The target was the bacterial RNA-binding protein KhpA.

Target sequence: MLKELVEYIAKSLVDKPEDVQVTEVEGEQTSVLELKVAKEDLGKVIGKQGRTARAMRTILSAASTKARKRSVLEILE

Starting nanobody, numbered sequentially along the chain: QVQLQESGGGLVQAGGSLRLSCAASGSISSTGILTWYRQAPGKQREWVATMVARDKTFYASSVEGRFTLSRDNAKNTVYLQMNSLKPEDTAVYYCNLLQDGDEYWGQGTQVTVSS

All structures and binding effects described here were computed, not measured.

The first step, Gly32Ser+Arg54Lys+Glu103Asp, seemed inconsequential for predicted binding. In the binder's CDR3, Glu103 had only grazed target Arg54 and Ala55, whereas the shorter Asp103 formed a salt bridge with target Arg51. Binder Glu46 also paired with target Lys66, while the new Ser32 in CDR1 and Lys54 in CDR2 made no lasting contact. The added charge pairs brought no net benefit, and the starting design remained the parent sequence.

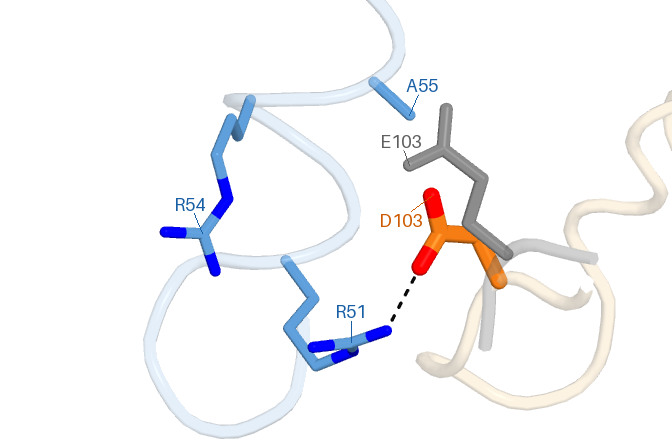
Glu103Asp is shown near target Arg51, Arg54 and Ala55, with the old side chain gray, the new one orange and target residues blue. Only one of the repeated predictions is pictured each time, with dashes for its possible hydrogen bonds; some don't hold up in repeat predictions, and the text doesn't count them.

Relative to the parent sequence, Thr31Leu gave a predicted binder of about equal strength. Thr31 in CDR1 had brushed target Ser12, and leucine found no steady partner. A larger hydrophobic side chain generally helps only if it has a surface to cover, and this one was not kept.

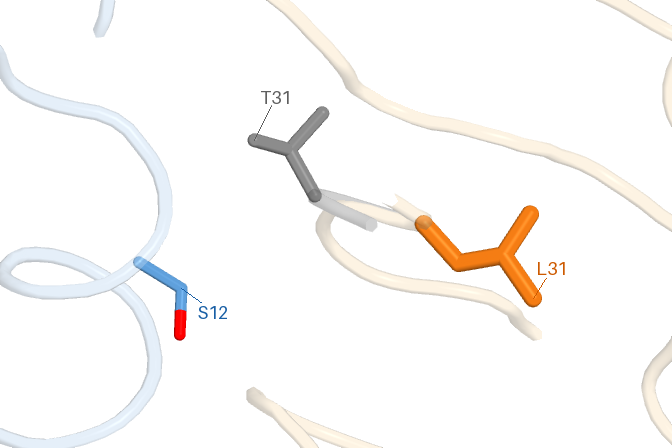
Thr31Leu is shown beside target Ser12.

Modeling suggested that, upon Phe58Met, the binder lost affinity. Phe58 in CDR2 had rested against Glu4, Leu5 and Tyr8 on a target helix, and the variant could not be placed reliably on the target. The flat, rigid ring probably fitted this surface better than a flexible methionine, and it was retained.

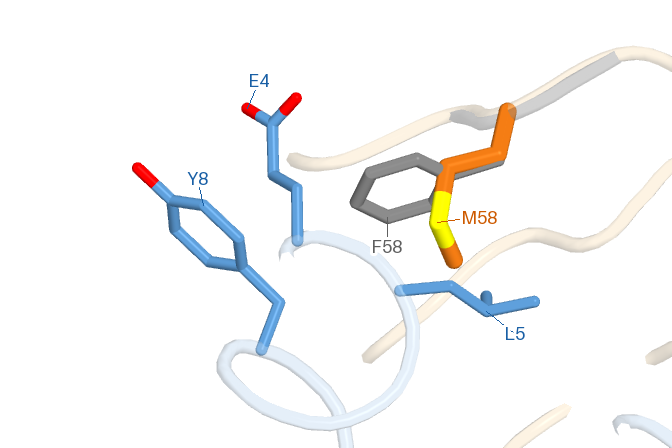
Phe58Met is overlaid on the parent pose near target Glu4, Leu5 and Tyr8.

Placed in the parent sequence, Glu103Phe appeared to make little difference to computed binding. The ring turned a glancing CDR3 contact into packing against target Ala55, but binder Leu98 lost its contact with target Thr52. One change may have offset the other, and the swap was set aside.

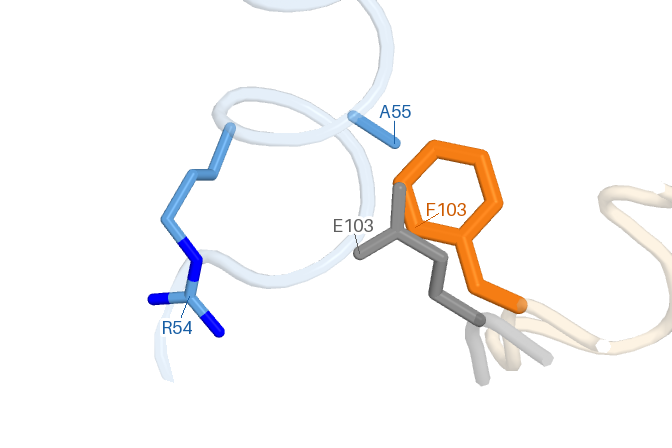
Glu103Phe is shown with target Arg54 and Ala55.

Arg54Lys on its own left the nanobody roughly equivalent to the parent sequence in predicted affinity. The CDR2 arginine had scarcely reached target Lys11, and lysine preserved the charge without making a stable contact. The position seemed to contribute little, and the parent sequence stood.

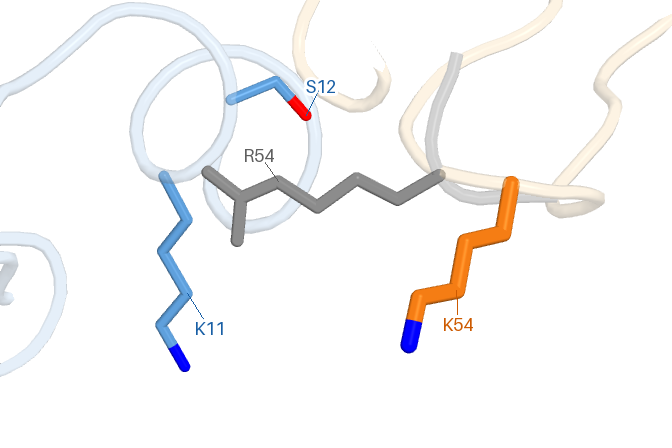
The binder's Arg54Lys swap is shown near target Lys11 and Ser12.

Upon Ile33Val, the modeled binder gained a great deal of affinity. Valine, one carbon smaller, packed against the same hydrophobic target residues, Ile9 and Leu13. The new contacts lay away from this CDR1 site: binder Glu64 formed a salt bridge with target Lys66, and binder Gly101 made a backbone-to-backbone hydrogen bond with target Lys48. The smaller side chain may have let the whole nanobody settle more favorably. This variant became the parent sequence.

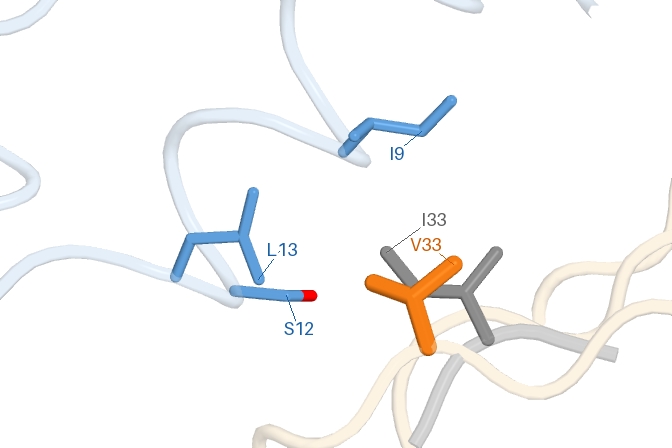
Ile33Val is shown against target Ile9, Ser12 and Leu13.

In this new parent sequence, Gly32Ala appeared strongly unfavorable to predicted binding. Gly32 in CDR1 had made no steady contact, and alanine merely brushed target Ser12. Meanwhile binder Leu98 parted from target Thr52, and binder Gly101 lost its hydrogen bond to target Lys48. The added methyl group may have shifted the loop, although serine had been tolerated here alongside other swaps in the starting design. Glycine stayed.

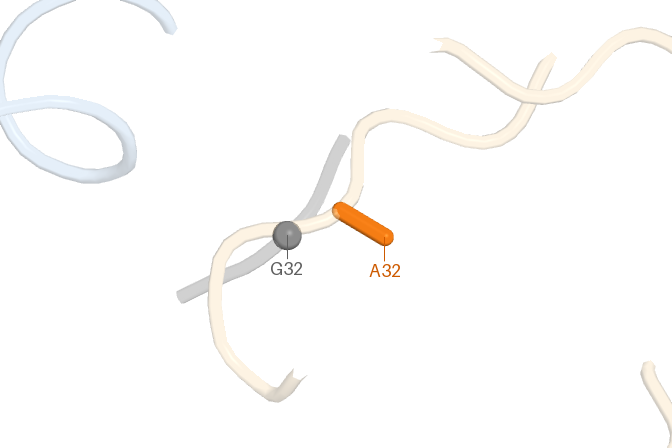
Gly32Ala is shown with no target residue near enough to be drawn.

Compared with the parent sequence, Thr50Leu+Gly101Glu+Glu103Gln made a binder of similar predicted strength. In CDR2, Thr50 had grazed target Ile59, and leucine packed against both it and target Leu5. In CDR3, Glu101 kept the backbone bond to target Lys48 and reached target Gly43 and Lys44, while Gln103 gave up the salt bridge that glutamate by then made with target Arg54. Binder Asp102 gained a salt bridge to target Arg51 but stopped packing against Lys48, and binder Leu98 left target Thr52. Gains and losses apparently balanced, and none of the swaps was carried forward.

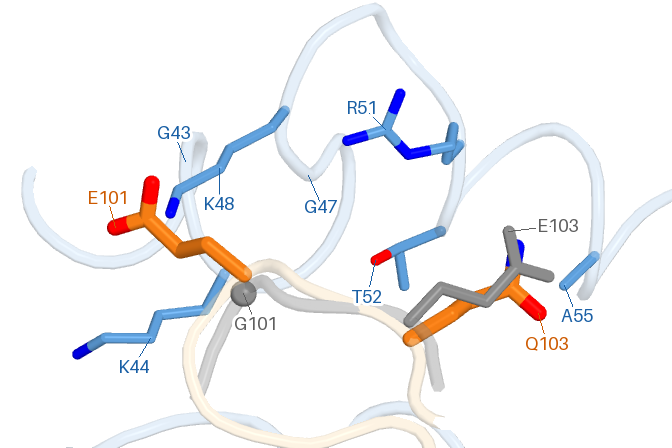
Gly101Glu+Glu103Gln is shown among target residues including Gly43, Lys44, Lys48, Arg51 and Ala55.

Modeling indicated that, with Val52Asn+Gly101Thr+Asp102Trp, the binder lost much of its affinity, and no dependable complex emerged. Val52 in CDR2 had packed against target Tyr8 and Ile9, a patch poorly suited to a polar amide. In CDR3, Gly101 had bonded to the backbone of target Lys48, and Asp102 had paired with that lysine's charge, as tryptophan could not. Any of the swaps could have been responsible, and all were discarded.

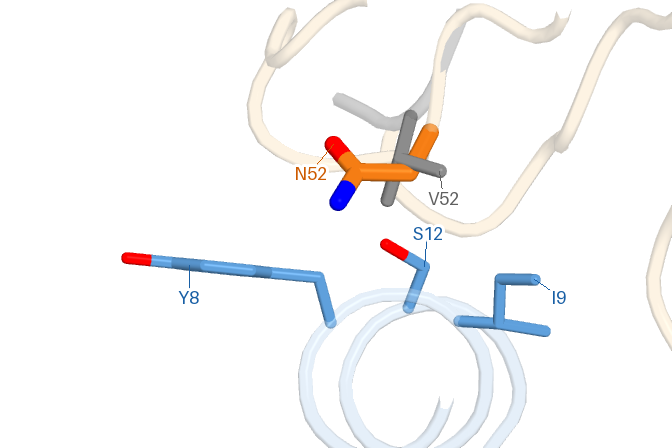
Val52Asn is overlaid on the parent pose near target Tyr8, Ile9 and Ser12.

Glu103Tyr, introduced into the parent sequence, seemed highly unfavorable to computed binding and was dropped. It traded the CDR3 salt bridge with target Arg54 for packing against target Ala55. Binder Trp47 and Phe58 now reached target Met1, and binder Thr50 met target Leu5, but binder Val33, Trp47 and Ser61 lost target Leu13, Ile59 and Lys66, respectively. This pattern suggested a displaced binder. Ring size alone did not explain it, since phenylalanine had been neutral in the starting design.

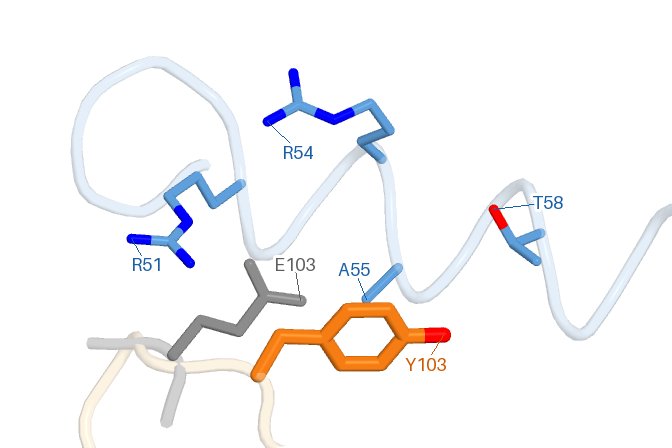
Glu103Tyr is shown with target Arg51, Arg54, Ala55 and Thr58.

Relative to the parent sequence, Thr31Asp made the nanobody a poorer predicted binder. Threonine in CDR1 had packed against target Ser12, and aspartate replaced that packing with a backbone hydrogen bond to the same residue. The bond perhaps failed to repay the cost of partly removing a charged group from water. Thr31 was retained.

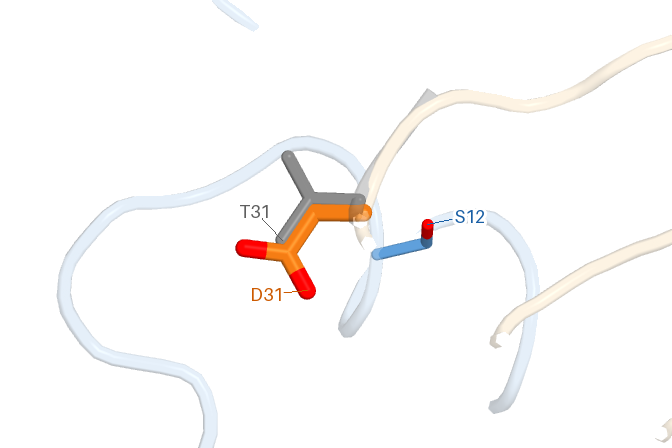
Thr31Asp is shown beside target Ser12.

The calculations suggested that, upon Leu34Ile+Arg54Asn+Glu103Asp, the binder gained affinity. Positions 34 in CDR1 and 54 in CDR2 had no steady target contact before or after. In CDR3, the salt bridge from position 103 moved from target Arg54 to Arg51, against which the aspartate also packed. Binder Ala53 gained packing and a backbone hydrogen bond with target Ser12, and binder Lys56 paired with target Glu4, though binder Leu98 lost target Thr52. No single swap could be credited, and all three entered the parent sequence.

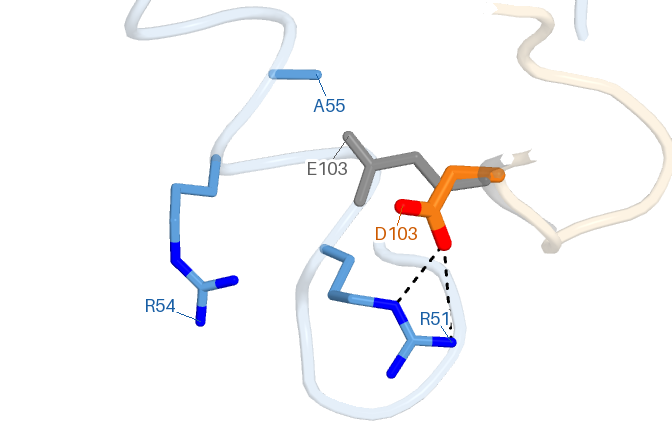
Glu103Asp is shown near target Arg51, Arg54 and Ala55.

When placed in that sequence, Asp103Ser appeared favorable to predicted binding. Serine gave up the packing and salt bridge with target Arg51 and only skimmed target Ala55. In the binder's framework, however, Tyr37 came to rest against target Thr58, Ile59 and Ala62, while Trp47 lost target Ile59. A small, neutral CDR3 residue may have allowed framework packing that was worth more than the charge pair. Ser103 was carried forward.

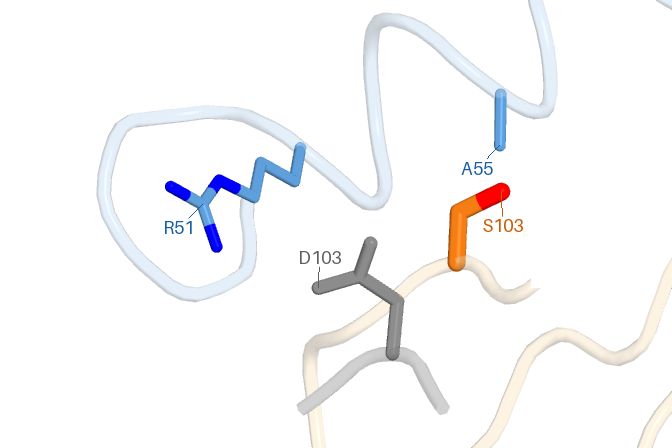
Asp103Ser is shown with target Arg51 and Ala55.

Against the updated parent sequence, Thr31Asp+Ile34Leu+Val52Ala made a far poorer predicted binder, with no trustworthy bound arrangement. Binder Thr31 had lightly touched target Ser12 and Leu13, and binder Ile34 had no lasting contact. Alanine in CDR2 would have covered less of target Tyr8 and Ile9 than valine did. Thr31Asp had already been unfavorable alone, so the loss could not be assigned simply to the alanine. The set was rejected.

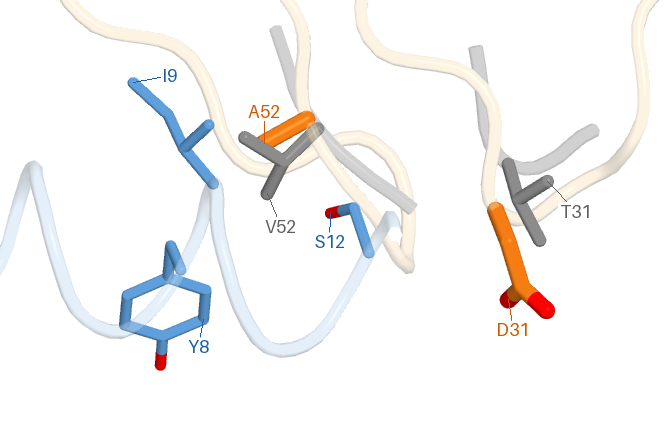
Thr31Asp+Val52Ala is shown near target Tyr8, Ile9 and Ser12.

Modeling suggested that, upon Lys56Arg+Phe58Leu+Asp102Asn, affinity fell sharply, and the binder's placement became uncertain. In CDR2, Lys56 had lain against target Tyr8, and Phe58 against target Glu4, Leu5 and Tyr8. In CDR3, Asp102 had formed salt bridges with target Lys48 and Arg51. Although each swap looked conservative, together they removed an aromatic ring and a complementary charge, either of which might have mattered. None was kept.

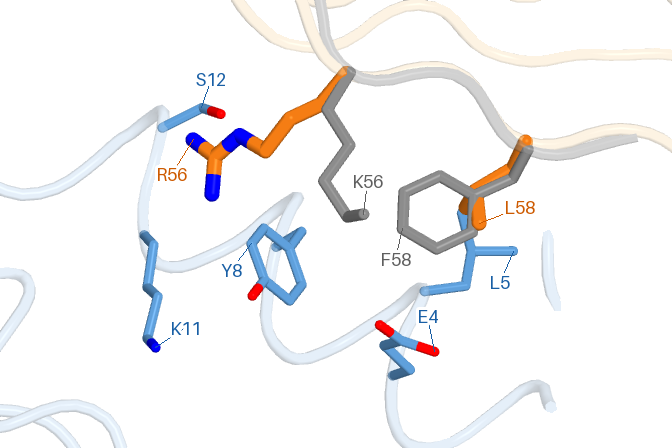
Lys56Arg+Phe58Leu is overlaid on the parent pose near target Glu4, Leu5, Tyr8, Lys11 and Ser12.

Val33Met+Lys56Glu+Gly101Asn, placed in the parent sequence, seemed very unfavorable to computed binding and yielded no reliable complex. Methionine in CDR1 may have crowded target Ile9 and Leu13, where valine had fitted. Glutamate reversed the charge of the CDR2 residue lying against target Tyr8, and asparagine could have disturbed the CDR3 backbone bond to target Lys48. These effects could not be separated, and the parent sequence was unchanged.

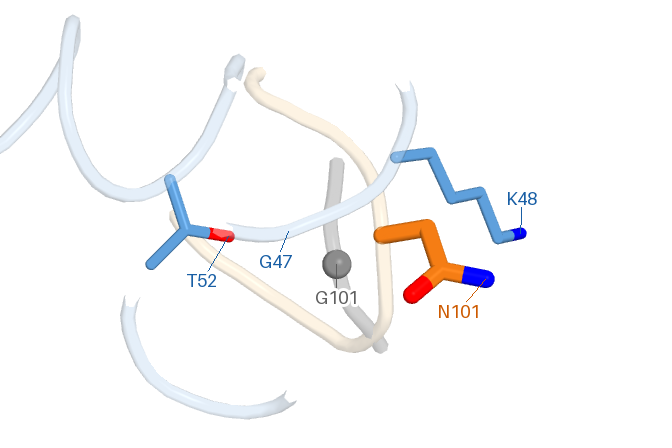
Gly101Asn is overlaid on the parent pose near target Gly47, Lys48 and Thr52.

The best design overall therefore carried Ile33Val+Leu34Ile+Arg54Asn+Glu103Ser. It was predicted to bind far better than the starting nanobody, and its interface was modeled with confidence.

Final sequence: QVQLQESGGGLVQAGGSLRLSCAASGSISSTGVITWYRQAPGKQREWVATMVANDKTFYASSVEGRFTLSRDNAKNTVYLQMNSLKPEDTAVYYCNLLQDGDSYWGQGTQVTVSS

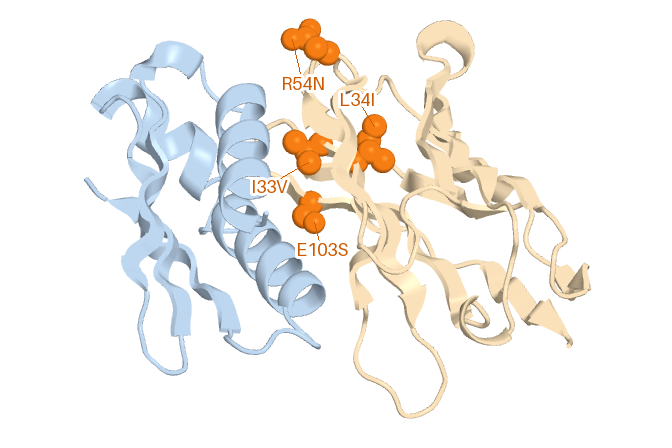
The final complex is shown with the target pale blue, the binder pale orange and the side chains that differ from the start as orange spheres.

The predictions favored a binder that covered KhpA's helices with closely fitting nonpolar side chains. Binder Val33 met target Ile9 and Leu13, where it did much better than isoleucine. Binder Val52, Lys56 and the aromatic Phe58 gathered around target Tyr8, while the backbone of binder Ala53 bonded to target Ser12. The framework rings Tyr37 and Trp47 together covered target Leu5, Thr58, Ile59, Ala62 and Ala63.

In CDR3, the favored design set hydrophobic Leu98 against target Thr52 and Ala55, made backbone hydrogen bonds from Asp100 and Gly101 to target Lys48, and offered acidic Asp102 to target Lys48 and Arg51. Binder position 103 needed no salt bridge and did well as a small serine. The predictions argued against Asp31, Ala32, Met58 and Tyr103 in the binder and, less specifically, against combinations that replaced Val52, removed the charge of Asp102, or changed Val33, Lys56 and Gly101 together.